Designing a minibinder against an ArsR family transcriptional regulator

The starting design is a helical minibinder of 84 residues, and modelling finds no reliable way for it to sit on its target, an ArsR family transcriptional regulator from Negativicutes. All structures and binding effects described here are computed, and none is measured.

The target sequence, which may be one domain of the protein: MTTLEGHASREIRGRIMKILKLNYPQQTGDKLIAEILLDAQYSTSPAAVETHLIYLREKGYITLEEAECLGVSRKLAKLLPKGIDLIEGNIPQDVGVDLDG

The starting design, which is the first lead: MDVAGMSDEELIRILREALEAFKSPNPSEEDRRRAAEVLAGIYPEFRDDIRRKMKESAGNKVLKKIVTENLIFALEIALHRRAQ

Folding the sequences together gives this model.
């Protein structure tokens, strides 16, 4: 298990949710998410981003589809209504997803 | 861009040229705009949405990366369909 419960992990998961909101209703690829986070100088990796996406899917905030497009395999993320409600403050905050960053 | 009357060969060349700009790590705003206008010509039903997204992304670094990735993907699909 990586440091999914760490302080930085909660901030990264919150930032992922915000990235997905910017591209909603279109799906966003895991490699693009990782690139955006690294450009913003978050301490993370593509493997960690994939783990965060699985976490968010298991919490019911996103869908996560595996797809091949033009021979490239990618994981495609999109917000679910519960994820939108979390971002908009329509449901109780989740300590595992720090949206305040 | 008006693509009516262009041959498939001419459209393929235009699509490849538009995609070539994105092999560089720092494509210019002109390169982004050209790609958007090529796609707006090919998909007129999405013209207004494409142009709105270009305008909205001009002042937002994260949104600019997202919209640019979407442009590249759409160009690749358009090229793939015609090169088949």
């Amino acid at each position: 298990m990586t440091t999914l419960e760490g302080h930085a992990s909660r901030e990264i998961r919150g930032r992922i949710m915000k990235i997905l909101k910017l591209n909603y209703p279109q799906q966003t690829g895991d490699k693009l998410i990782a690139e955006i986070l690294l450009d913003a100088q978050y301490s993370t990796s593509p493997a960690a981003v994939e783990t965060h996406l699985i976490y968010l899917r298991e919490k019911g905030y996103i869908t996560l589809e595996e797809a091949e497009c033009l021979g490239v395999s990618r994981k495609l993320a999109k917000l679910l209504p519960k994820g939108i409600d979390l971002i908009e403050g329509n449901i109780p905050q989740d300590v595992g997803v720090d949206l305040d960053g | 861009m008006d693509v009516a009357g262009m041959s498939d060969e001419e459209l393929i060349r235009i699509l490849r040229e538009a995609l070539e700009a994105f092999k560089s790590p720092n494509p210019s705003e002109e390169d982004r705009r050209r790609a958007a206008e090529v796609l707006a010509g090919i998909y007129p039903e999405f013209r207004d949405d494409i142009r709105r997204k270009m305008k909205e992304s001009a002042g937002n670094k994260v949104l600019k990366k997202i919209v640019t990735e979407n442009l590249i993907f759409a160009l690749e699909i358009a090229l793939h369909r015609r090169a088949q």

Target residues are always marked as such; all others belong to the binder.

1. The binder bearing V62A/I66L is predicted to engage the target less tightly than the starting design. Both edits lie in helix 4, but neither design can be placed reliably, so contacts cannot explain the loss.

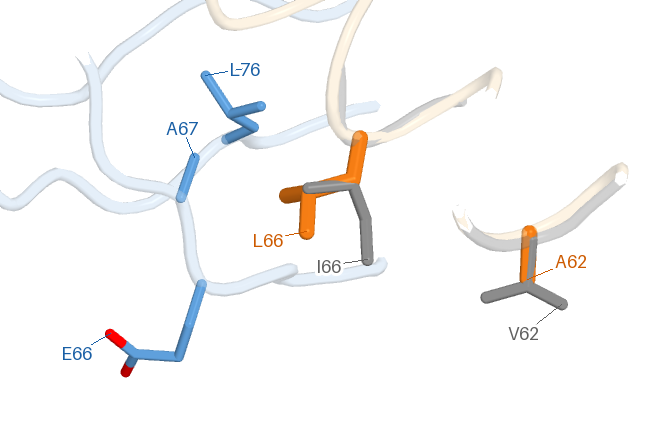
V62A/I66L near target E66, A67 and L76, with the old binder laid onto the new pose; old side chains are gray, new ones orange and target residues blue. In every panel, a dashed line is a polar contact in that particular model; the text counts only contacts that most of the models share.

2. Once F46Y/F73W/E76K is made, the binder is expected to grip far more tightly than the starting design. A definite pose appears: loop residue Y46 rests on target P25 and Q26, while in helix 4, W73 lies against target C69, L70, V72 and R74, and K76 grazes target L70. The broad indole plausibly suits this largely nonpolar patch, though no edit can be credited alone. All three are carried forward in the current lead.

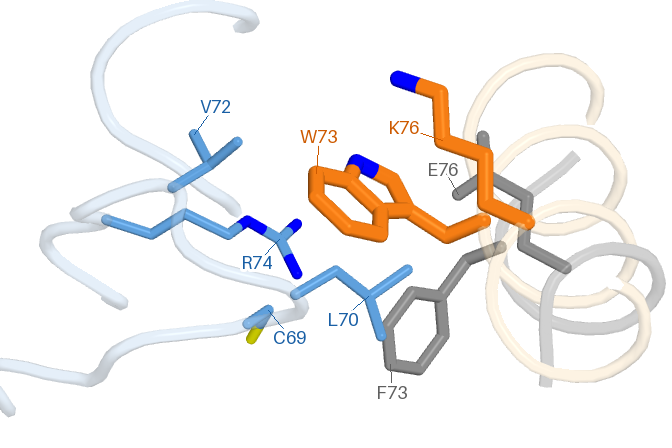
F73W and E76K with target C69, L70, V72 and R74.

3. Consider D49E/N60L/I77V. Predicted affinity falls far below the current lead's. In the lead, D49 of helix 3 meets target P25, while loop residue N60 and I77 of helix 4 skim target L22 and L70, respectively. The variant has no dependable pose, which such modest contacts do not readily explain.

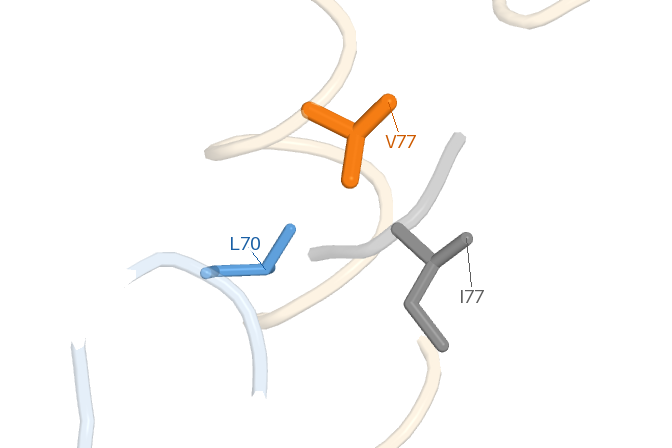
I77V beside target L70, with the variant laid onto the earlier pose.

4. The binder bearing F22L/N60D/H80M is modelled as binding much less tightly than the current lead. Position 22, in helix 1, has no lasting target contact either way, and D60 still skims target L22. In helix 4, M80 adds target C69 to the histidine's contact with target L70, but W73 loses target L70. The exchange may leave this patch less well covered.

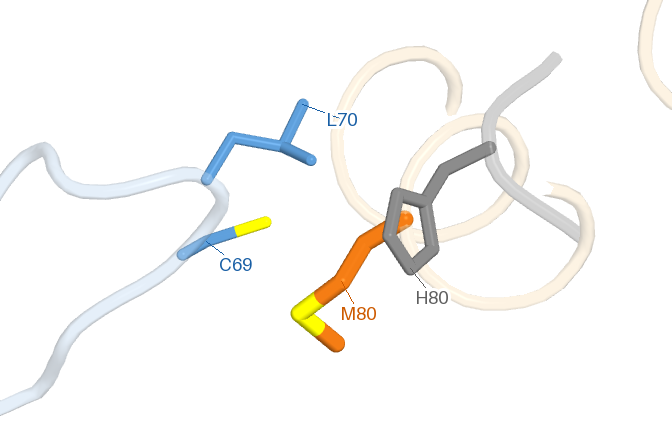
H80M with target C69 and L70.

5. Once Y46Q/E69Y is made, the predicted grip is tighter than the current lead's. Q46 gives up target P25 but hydrogen-bonds to target Q26. In helix 4, Y69 replaces a carboxylate with a ring against target L32, probably a better partner for leucine. I77 also gains target C69, while D49, K53 and K65 lose contacts with target P25, Q26 and L32, respectively. Either edit could account for the gain, and both join the current lead.

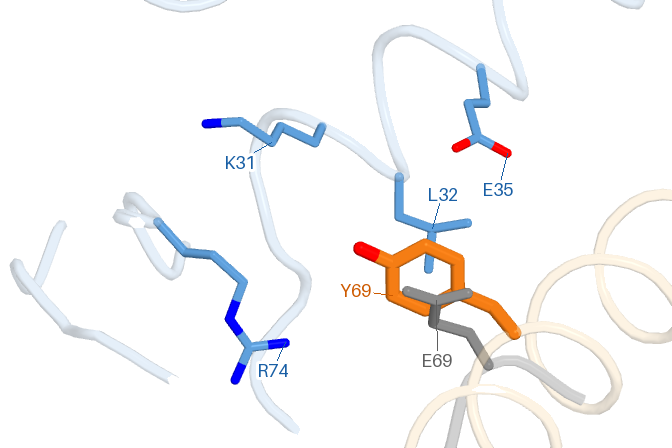
E69Y with target K31, L32, E35 and R74.

6. Consider V62I/K76I. Relative to the current lead, computed affinity is sharply lowered. I62 keeps the valine's contacts with target L22 and I36, and I76 meets target L70 more fully than lysine does. However, W73 loses target L70, and Q46 no longer nestles against target Q26. The new side chains may shift the binder off a better fit.

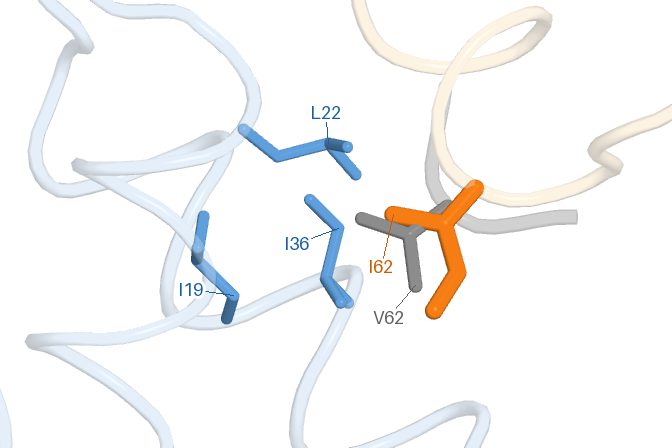
V62I with target I19, L22 and I36.

7. The binder bearing N60D/L63F/K76R is predicted to engage far less tightly than the current lead. F63 in helix 4 meets target L22 as leucine does, and positions 60 and 76 remain marginal. K53 of helix 3, however, trades its hydrogen bonds to target N23 for one to the backbone of target K21, possibly a costly rearrangement.

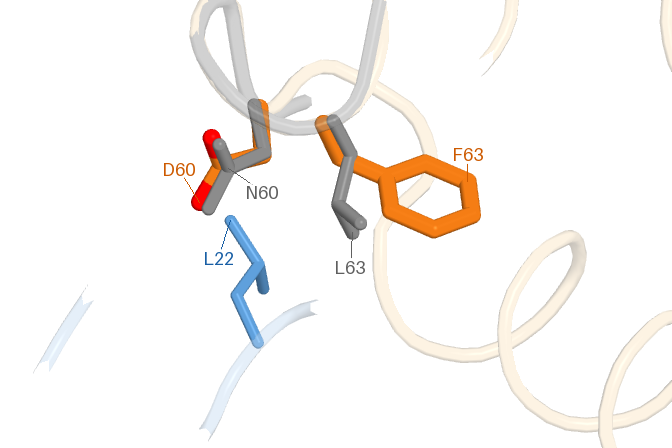
L63F and N60D beside target L22.

8. Once D49Q/V62M is made, the binder is expected to hold far more loosely than the current lead. There, D49 only brushes the target loop from Y24 to Q26, whereas V62 sits against target L22 and I36. The variant cannot be placed reliably. Methionine may be too long for this site, though its effect is not isolated.

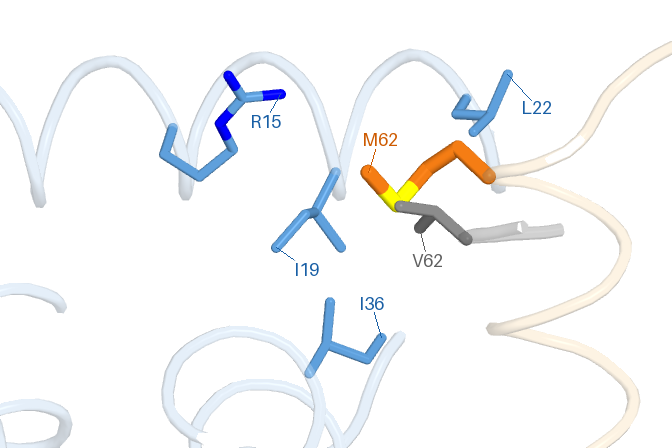
V62M with target R15, I19, L22 and I36.

9. Consider D49P/R52G/I66M. Modelled affinity drops far below the current lead's, and no clear pose remains. In the lead, R52 hydrogen-bonds to the backbone of target Y24, and I66 fits against target N23, L32 and I36. Both side chains are replaced, and proline and glycine may also destabilize helix 3.

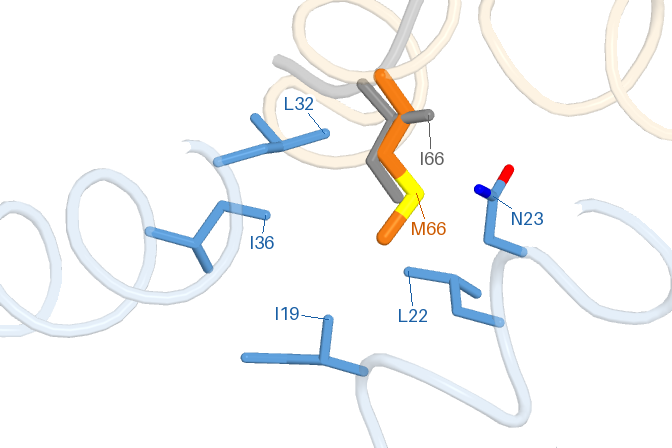
I66M with target I19, L22, N23, L32 and I36.

10. The binder bearing R52L/W73V/H80L is computed to engage much more weakly than the current lead. Its placement becomes uncertain. Leucine cannot reproduce the hydrogen bond from R52 to target Y24, valine is probably too small to span target C69, L70 and V72 as W73 does, and the histidine against target L70 is replaced too.

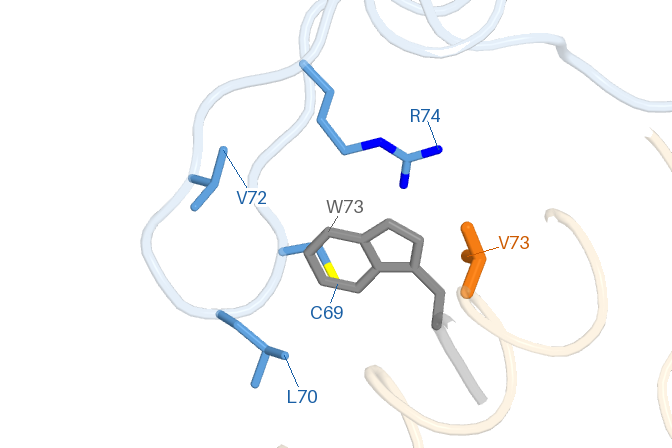
W73V with target C69, L70, V72 and R74.

11. Once Q46H/D49L is made, the predicted grip is looser than the current lead's. L49 settles onto target P25 and Q26, but H46 lacks the glutamine's hydrogen bond to target Q26. K53 gains a bond to that residue while losing part of its hold on target N23. The added nonpolar contact apparently does not repay these losses.

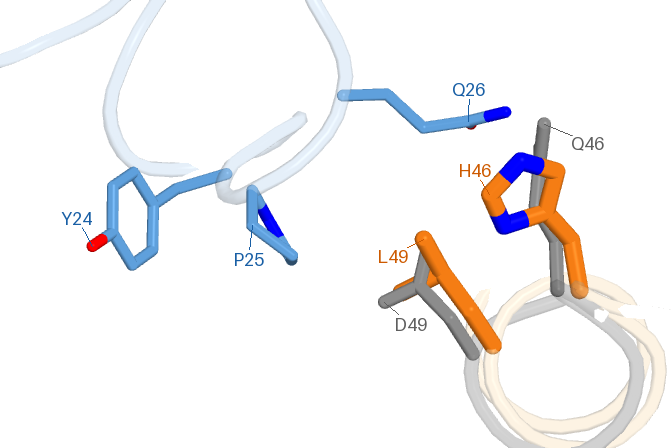
Q46H/D49L with target Y24, P25 and Q26.

12. Consider V62E/W73H. Against the current lead, expected affinity is greatly reduced, with no trustworthy pose. Glutamate would bring a charge to target L22 and I36, and histidine offers target C69, L70 and V72 a smaller, more polar ring. Either could spoil a hydrophobic contact.

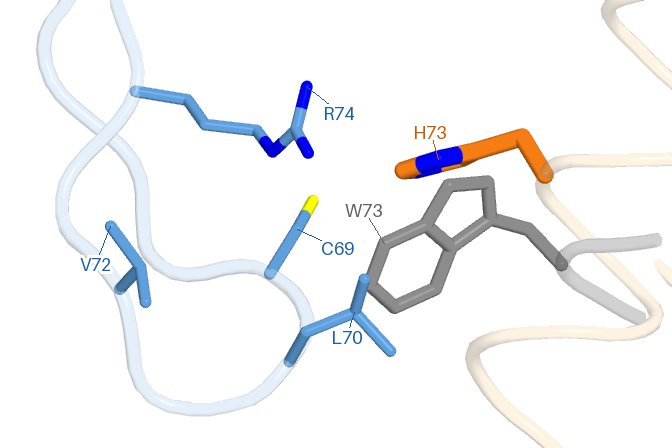
W73H with target C69, L70, V72 and R74.

13. The binder bearing D49V/H80F is predicted to bind far less tightly than the current lead. V49 makes fuller contact with target P25 and Q26, F80 keeps the histidine's contact with target L70, and K53 gains a hydrogen bond to target Q26. These contacts leave the loss unexplained.

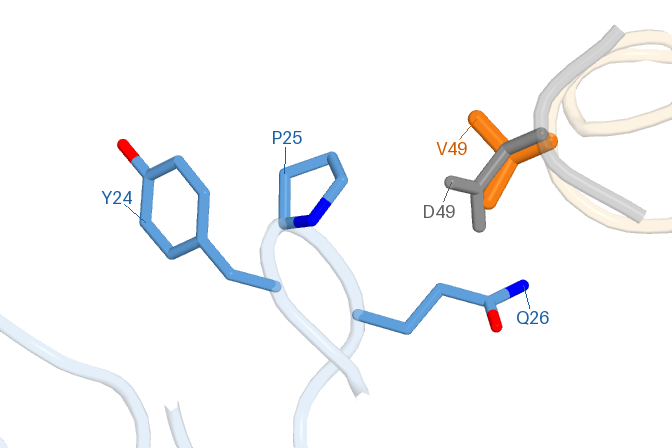
D49V with target Y24, P25 and Q26.

14. Once Y69M/W73F/K76Y is made, the modelled grip is much looser than the current lead's. M69 stays on target L32. F73 touches target C69 and R74 but lacks the tryptophan's contacts with target L70 and V72, while Y76 moves onto target L70 and I77 loses target C69. Two separate rings may cover this patch less well than one indole.

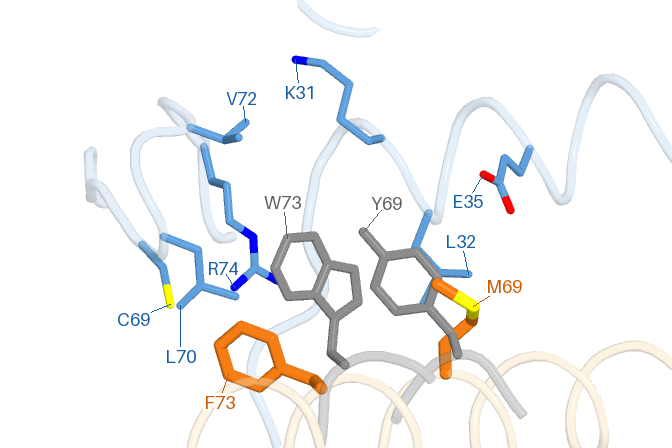
W73F and Y69M with target L32, C69, L70, V72 and R74.

15. Consider K53Y/Y69N/I77Y. Computed affinity is far lower than the current lead's. Y53 lies against target Q26, giving up the lysine's hydrogen bonds to target N23. The smaller N69 still meets target L32. Y77 hydrogen-bonds to target R74, but both it and W73 lose target L70. The new bond seems insufficient compensation.

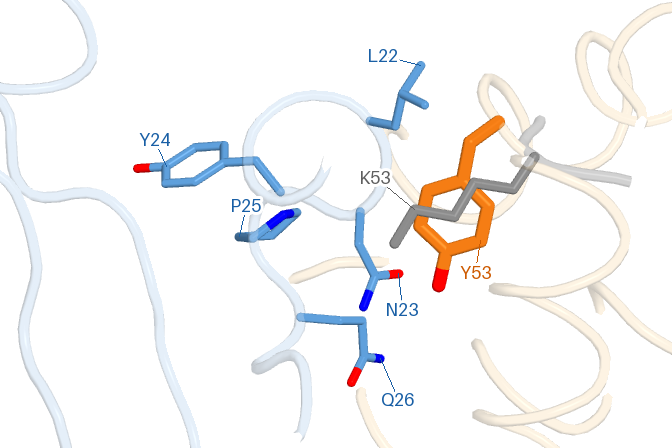
K53Y with target L22, N23, Y24, P25 and Q26.

16. The binder bearing R52K/K53R/K76Y is expected to engage far less tightly than the current lead. No settled pose emerges. Positions 52 and 53 stay positive, so their bonds to target Y24 and N23 may depend on side-chain shape as well, although the tyrosine introduced near target L70 could also be responsible.

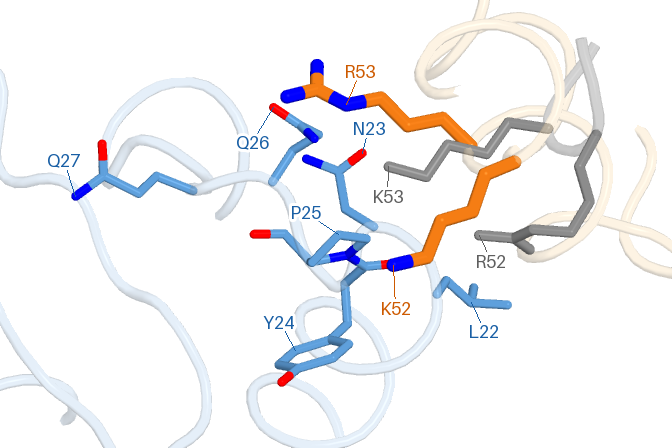
R52K and K53R near target N23, Y24 and Q26, with the variant laid onto the earlier pose.

17. Once D49A/L63P is made, the predicted grip is far weaker than the current lead's, and the pose is undefined. Alanine removes a carboxylate that only brushes the target. Proline replaces the leucine resting on target L22 and, lacking a backbone amide hydrogen, may distort helix 4.

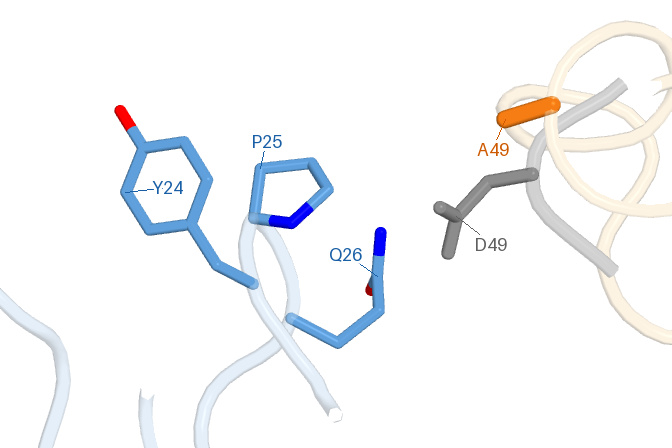
D49A near target Y24, P25 and Q26, with the variant laid onto the earlier pose.

18. Consider K53R/I77V. Relative to the current lead, modelled affinity falls steeply. R53 keeps the hydrogen bond to the backbone of target N23 but exchanges the side-chain bond for one to target Q26. V77, one carbon smaller than isoleucine, scarcely reaches target C69 and L70. Even conservative edits can apparently disturb this fit.

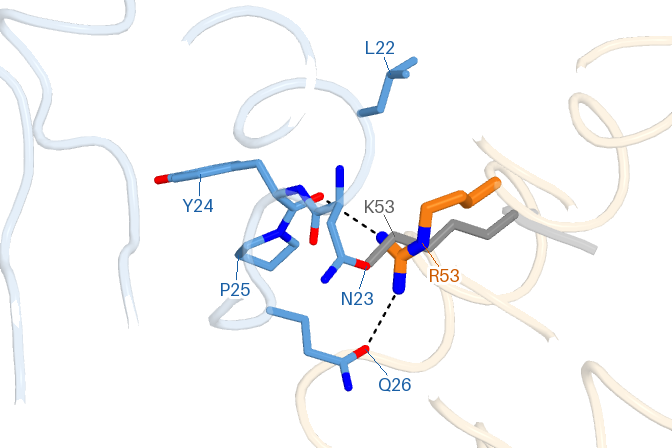
K53R with target L22, N23, Y24, P25 and Q26.

The best design is that of trial 5, which carries F46Q/E69Y/F73W/E76K relative to the start. It is predicted to bind far more tightly than the starting design, through a confidently modelled interface.

Its sequence: MDVAGMSDEELIRILREALEAFKSPNPSEEDRRRAAEVLAGIYPEQRDDIRRKMKESAGNKVLKKIVTYNLIWALKIALHRRAQ

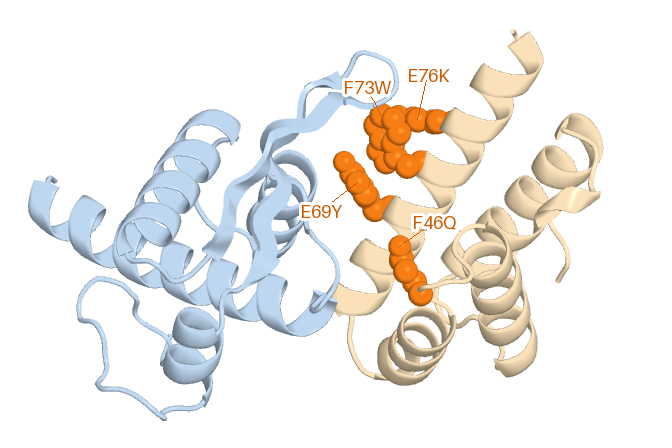
The whole final complex, with the target pale blue, the binder pale orange and side chains that differ from the start as orange spheres.

The predictions favor a binder that lays a nonpolar face of helix 4 across two target patches. At the first, aliphatic V62, L63 and I66 and aromatic Y69 cover target L22, L32 and I36, with the positive K65 forming salt bridges to target E35 and D39. At the second, the large ring of W73, supported by I77 and H80, covers target C69, L70 and V72. Polar side chains complete the interface: Q46 hydrogen-bonds to target Q26, R52 to the backbone of target Y24, and K53 to both the backbone and side chain of target N23.

Because every trial combines edits, preferences at single positions remain inferences. The predictions disfavor designs that shrink W73 or I77, enlarge or charge V62, replace Q46, R52 or K53, or put proline into the contacting helices. They also give no support to more hydrophobic side chains at positions 49, 76 and 80, even where these add contact with the target.